User: My target is a GAF and ANTAR domain-containing protein: MDERLLLRTFVELADNLVADFDLIDFLRLLTDRCVGMLGVTAAGVLLADPQGDLRVMAASDERVRLLELFQLQNDEGPCLECFRTGVPVTVPDLAMHTDRWPRFAAEARHSGYTAVQAFPMRLRDEVVGALNLFRTDVGDFDGVDTQIAQALADVATISLLQQRSADRSDVLNEQLQAALTSRVLIEQAKGKLAERHGLDMEQAFTALRSYARSHNRRLADLAQAFVDGTESLTDLGTDPQTTSVRPSRHPHPA

The starting design is a 64-residue minibinder: GLSIEFEFFKDENGEPRARMILKLREGDEVLYEFSKEFDPFNKEEFREALKEMMKAYEEVQKRR

Computed backbone of the complex, before any changes:
Amino acid sequence: MDERLLLRTFVELADNLVADFDLIDFLRLLTDRCVGMLGVTAAGVLLADPQGDLRVMAASDERVRLLELFQLQNDEGPCLECFRTGVPVTVPDLAMHTDRWPRFAAEARHSGYTAVQAFPMRLRDEVVGALNLFRTDVGDFDGVDTQIAQALADVATISLLQQRSADRSDVLNEQLQAALTSRVLIEQAKGKLAERHGLDMEQAFTALRSYARSHNRRLADLAQAFVDGTESLTDLGTDPQTTSVRPSRHPHPA
Amino acid sequence: GLSIEFEFFKDENGEPRARMILKLREGDEVLYEFSKEFDPFNKEEFREALKEMMKAYEEVQKRR
């Protein structure tokens, strides 16, 4: 492990020198550094929204994002257990836990992940989320890397709570809500598209992203339009201009 | 190797406090330890504590 990069990462996570705090960029830095420093294949972050519901807020890999969504949709998995108990969960081999998490273990194997560690993002008795680390290989987790991962979760928690505590303004609340809503909208659009077209979640994401690129649309804006019913994606995998797409408030038959 | 830990607690007035602990180990032996108590909700205290930890690490590196 590069000790100078590690210490700089702690400073960067704590440093609010940027004029505007951006929750998405902050969590991306956290997950990218976990992958770069801790010998894991991918990392993800779950945060509780203001209603107390967990949301997938960051993922270094789209397969991890889909796996985390699957975990939340099925109410089963090690990351959920970590959040609910406030205790780290270490799983060197998910295949040894099929009695405990039968659906999650199967989906993780399909996604290529066999080991997971989840760390609570907590301050005292409050758990605000979980930092989740994934590997493609079965094996024990290094004890020093485990301590560092928890410390990274702790610094991230301090920084997030400082933002909530330091500013009660509508602007900061709107920025936090916008970041959460954008992530949730993409999840909802993928789920709705998968149901409508008989796709799995990976296929649904691919279709949504391809449509967005073909129409020069931001993914979040397209997801909002699809969830709201103003856009239908009727020509998936073909010419995106084969039908006249217009804003519509008509209910979908579903 | 190098480890970093945080401890969270309350002071006598019920206010939140934190302690950052940096240790350099060789096997079971702690060769060096730095610790600093700070207010986790005070950005300046948190930043200063991290700077002190970084300075302490640099001093230990000069001896390694």

How does it sit on the target?

Model: Its first strand lays I4, F6 and F8 across a largely hydrophobic surface that includes the target's F10, A151 and I158. From the binder's helix, F46 meets target A14, V155 and I158, while Y57 reaches target E3 and L7. Every structure and binding effect discussed here is computed, not measured. Each mutant is compared with the working design, meaning the best so far.

User: Binder S3, on the first strand, grazes target Q147 and I148. Could S3T give a tighter hold?

Model: No, the predicted hold stays similar. Threonine rests against target V144 and Q147, but its extra methyl apparently adds little. S3 stays.

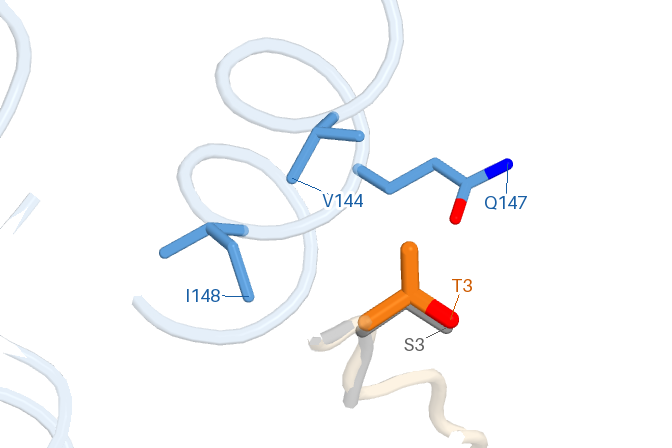
S3T beside target V144, Q147 and I148, with the old side chain gray, the new one orange and target residues blue. These views use one predicted model apiece and draw its polar contacts as dashes; a bond that most other predictions lack is treated as absent in the text.

User: Binder F6 contacts target F10, A151, D154, V155 and I158. The binder's loop residue P40 touches I158 and makes a backbone hydrogen bond to target Q162. Would dropping F6W with P40M from the panel mean missing a better binder?

Model: No, drop it; predicted binding declines sharply. The mutant has no reliable placement on the target. Tryptophan may be too bulky, or the loop may need proline's rigidity, but the effects cannot be separated.

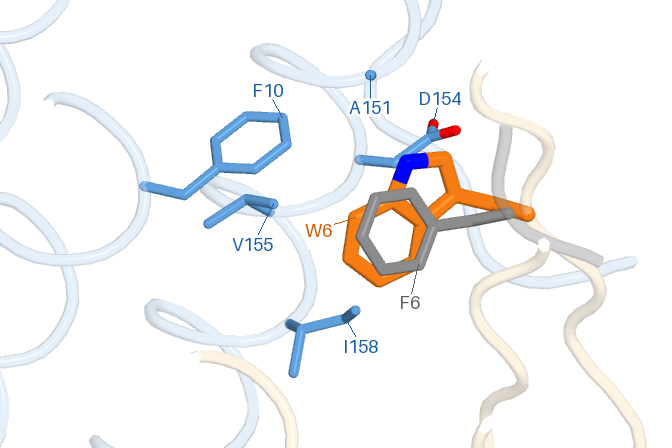
F6W with target F10, A151, D154, V155 and I158.

User: Binder S3 only brushes the target, and E58 on the binder's helix makes no lasting contact. Will the target be bound less tightly after S3K with E58R?

Model: Yes, less tightly in the prediction, and how this mutant sits is uncertain. Both replacements make the binder more positive, but no dependable contacts explain the loss.

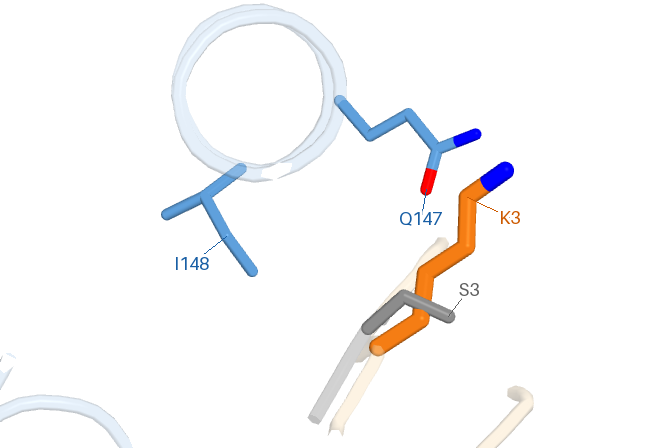
S3K, overlaid on the earlier design's pose, with target Q147 and I148.

User: Binder F8 lies against target L123, D154 and I158. If F8E were made, would binding suffer?

Model: No, it is expected to hold steady. Glutamate still touches L123, and it contacts target R124 and hydrogen-bonds to its backbone. Binder L50 also gains target F10. These contacts may offset the lost ring, but F8 stays.

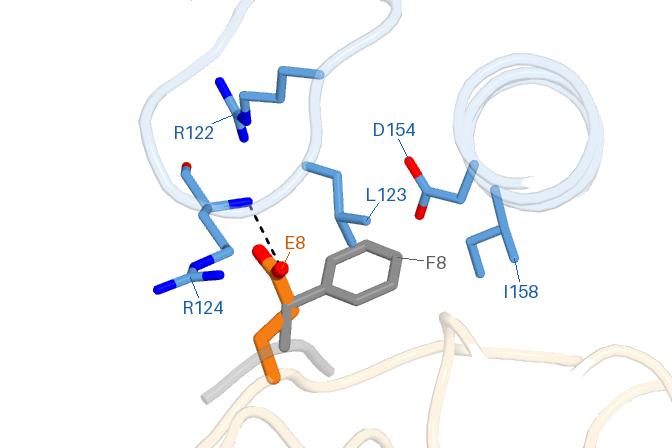
F8E with target R122, L123, R124, D154 and I158.

User: F41, in a binder loop, touches target L123 and L161. Would F41Y be a step backward?

Model: No, the prediction is more like standing still. Tyrosine keeps L123 and loses L161, suggesting that either ring serves here. The working design is unchanged.

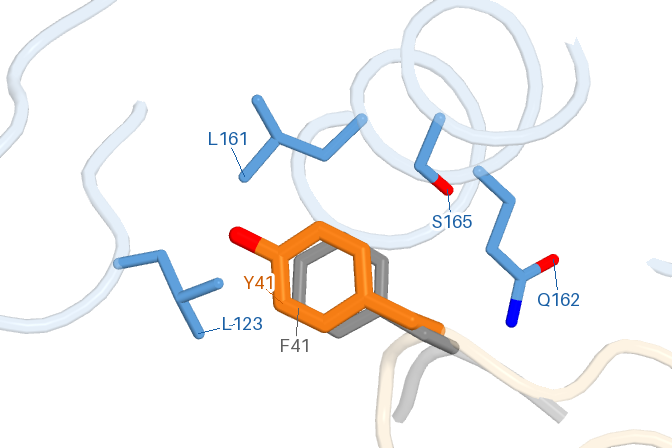
F41Y with target L123, L161, Q162 and S165.

User: Binder P16, on the second strand, just reaches target R124. Could P16D give a tighter hold?

Model: Yes, a tighter hold is predicted. Aspartate forms a salt bridge with R124, and binder L50 settles against target F10. Pairing opposite charges is the likely benefit. P16D joins the working design.

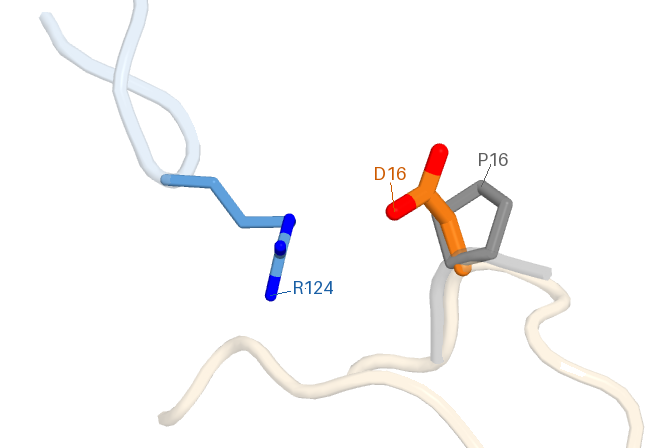
P16D with target R124.

User: Binder F41 now touches target L161, while binder F46 covers target A14, V155 and I158. I'm tempted to drop F41D with F46R. Would I miss a better binder?

Model: No, drop it; computed binding falls steeply, and no trustworthy arrangement emerges. Putting charges against hydrophobic surface is probably costly, though neither replacement can be blamed alone.

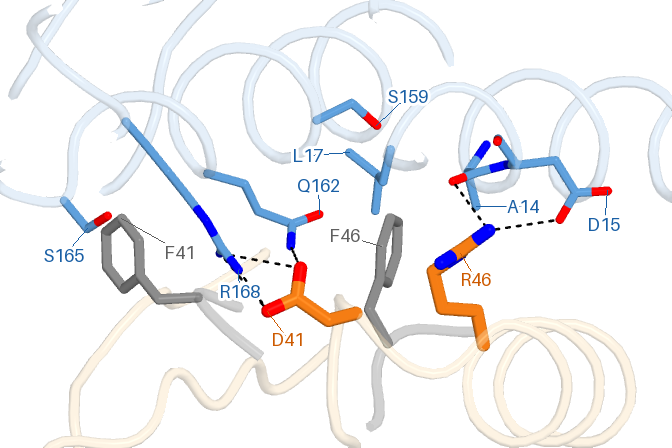
F46R and F41D with target residues including A14, D15, S159 and Q162.

User: Binder I4 sits among target L6, F10, I148 and A151. Will the target be bound less tightly after I4V?

Model: No, more tightly, as modelled. Valine keeps all of these but L6, and binder F6 loses target I158. The contacts do not explain the gain, although a smaller branched side chain may let the strand sit more comfortably. I4V is carried forward.

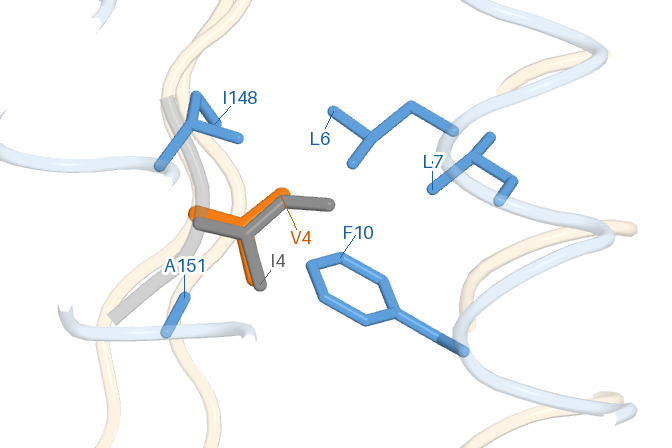
I4V with target L6, L7, F10, I148 and A151.

User: M54, on the binder's helix, leans on target L7. If M54F were made, would binding suffer?

Model: No, predicted binding holds steady. The ring spans target R4, L7 and R8, binder F6 regains target I158, and binder R47 reaches target A14 and V18. Broader contact need not be more favorable, and M54 stays.

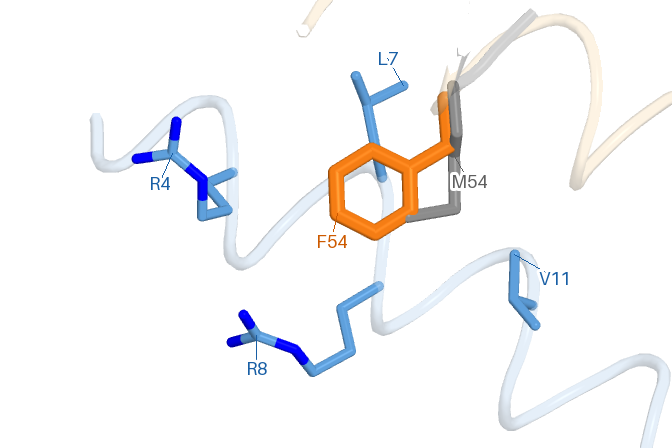
M54F with target R4, L7, R8 and V11.

User: Binder Y57 hydrogen-bonds to target E3 and rests against both it and target L7. Would Y57F be a step backward?

Model: No, it is predicted to stand still. Phenylalanine loses the hydrogen bond but touches target E3, R4 and L7, and binder R64 forms a salt bridge with E3, perhaps compensating. Packing against target R124 also shifts from binder K10 to D16. Y57 stays.

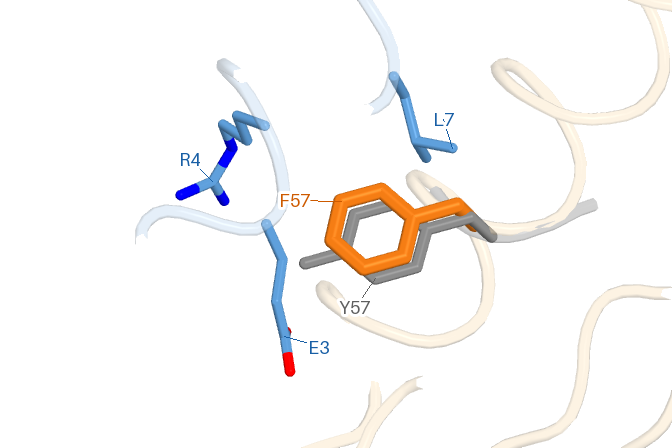
Y57F with target E3, R4 and L7.

User: K10, on the binder's first strand, lies against the likewise positive target R124. R25, on its second strand, has no consistent target contact. Could K10E with R25Y tighten the hold?

Model: Yes, the computed hold is tighter. Binder E10 forms a salt bridge with R124, while Y25 only skims target V144. Turning repulsion into attraction is a plausible reason, but this mutant does not isolate it. Both replacements enter the working design.

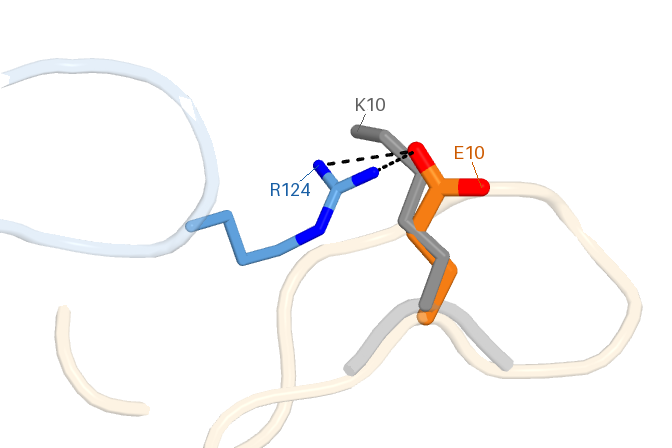
K10E with target R124.

User: Binder Y57 now contacts target E3, R4 and L7, still hydrogen-bonding to E3. Would leaving Y57K off the panel mean missing a better binder?

Model: No, leave it off; predicted binding declines greatly. Lysine touches E3 and L7 and forms a salt bridge with E3, but loses R4. Binder L22 and M53 also lose target L7 and F10, respectively. A charge pair apparently cannot replace the ring's packing.

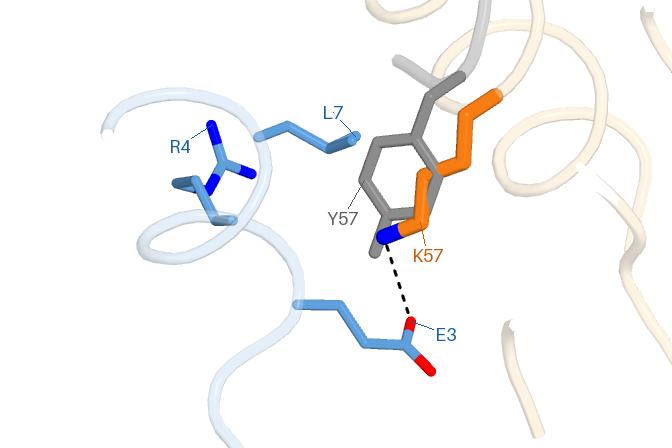
Y57K with target E3, R4 and L7.

User: Binder D16 forms a salt bridge with target R124, and binder Y57 has those same contacts. Will the target be bound less tightly after D16P with Y57N?

Model: Yes, far less tightly, by prediction. Proline hardly reaches R124, asparagine keeps only target L7, and binder M53 loses target F10. Undoing the earlier salt bridge and removing the ring probably both contribute, in unknown shares.

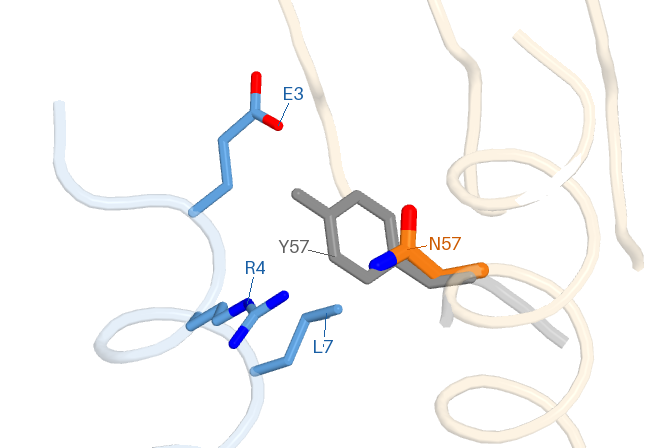
Y57N with target E3, R4 and L7.

User: Binder F46 nestles against target A14, V155 and I158. If F46D were made, would binding suffer?

Model: Yes, modelled binding suffers badly. Aspartate gives up that patch and hydrogen-bonds to target Q162. Binder F6 gains target F10 and I158, binder M53 shifts from F10 to target L7, and binder L22 loses L7. A short, charged side chain probably cannot cover this hydrophobic surface.

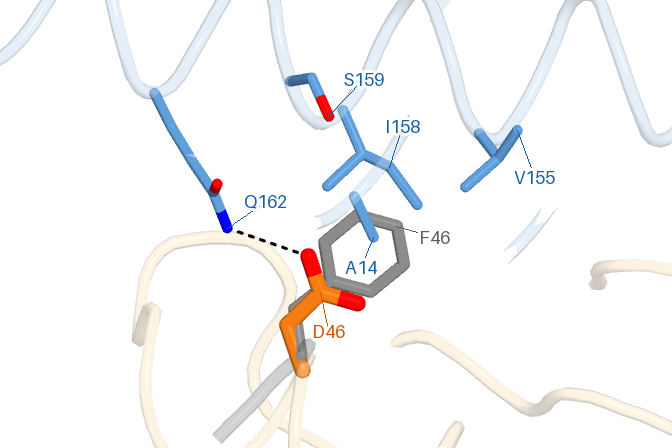
F46D with target A14, V155, I158, S159 and Q162.

User: Binder E10 pairs with target R124, and K43 on the binder's helix lightly touches target A14, N16 and Q162. Would E10W with K43R be a step backward?

Model: Yes, predicted binding worsens. Tryptophan lies against R124 without a salt bridge. Arginine contacts Q162 and hydrogen-bonds to the backbone of N16, and binder M53 gains target L7. The lost charge pair may outweigh these additions, though neither replacement is tested alone.

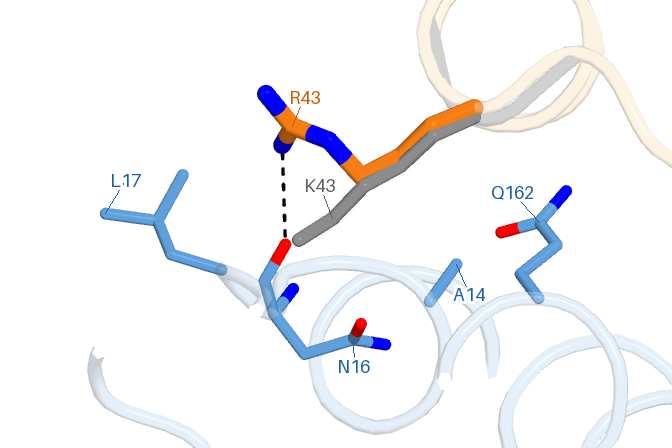
K43R with target A14, N16, L17 and Q162.

User: Binder Y57 still meets target E3, R4 and L7, with its hydrogen bond to E3. Could Y57F tighten the hold of the current working design?

Model: No, the predicted hold is looser. Phenylalanine keeps E3 and L7 but loses R4 and the hydrogen bond. The earlier, neutral Y57F mutant touches R4 and gains a salt bridge from binder R64, so the hydroxyl's value may depend on its surroundings. Y57 stays.

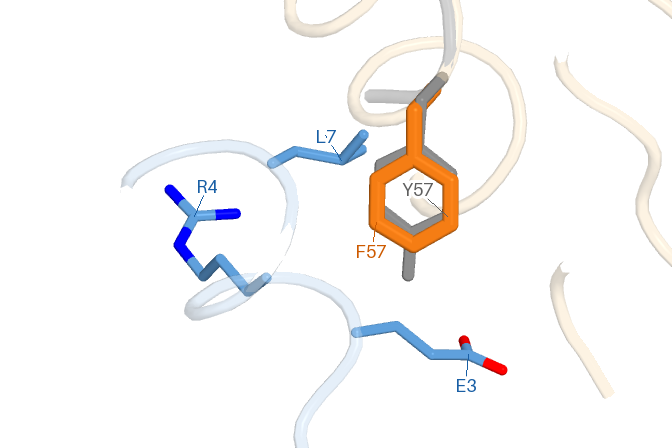
Y57F beside target E3, R4 and L7.

User: Which design comes out best overall?

Model: The one carrying I4V, K10E, P16D and R25Y: GLSVEFEFFEDENGEDRARMILKLYEGDEVLYEFSKEFDPFNKEEFREALKEMMKAYEEVQKRR

It is predicted to bind far better than the start, with a confidently modelled interface.

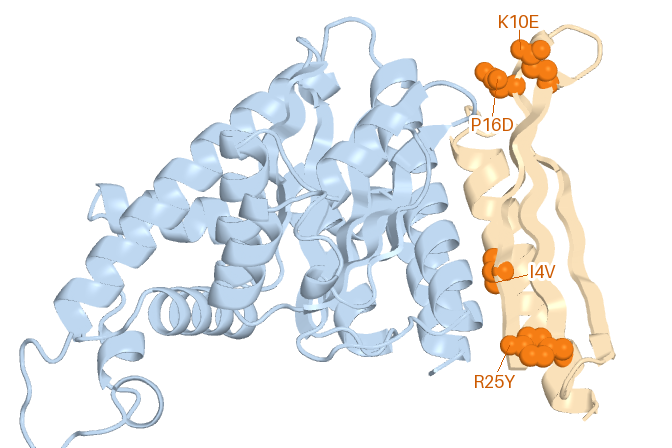
The whole final complex, with the target pale blue, the binder pale orange and side chains that differ from the start as orange spheres.

User: What does this target want from a binder?

Model: The predictions favor a hydrophobic center with matched charges around it. Binder V4, F6 and F46 cover the surface formed by target F10, A14, A151, V155 and I158, with valine preferred to isoleucine at position 4. Binder F8, P40 and F41 gather around target L123, though position 8 tolerates glutamate and 41 tolerates tyrosine.

They also favor acidic side chains at binder positions 10 and 16, facing target R124, with the cleaner evidence for 16. Binder position 57 does best with an aromatic ring against target E3, R4 and L7, most dependably tyrosine.

They argue against a charge at binder position 46 or a polar, ringless side chain at 57, even when a new hydrogen bond or salt bridge forms. The pairs F6W with P40M, S3K with E58R, and E10W with K43R are also disfavored.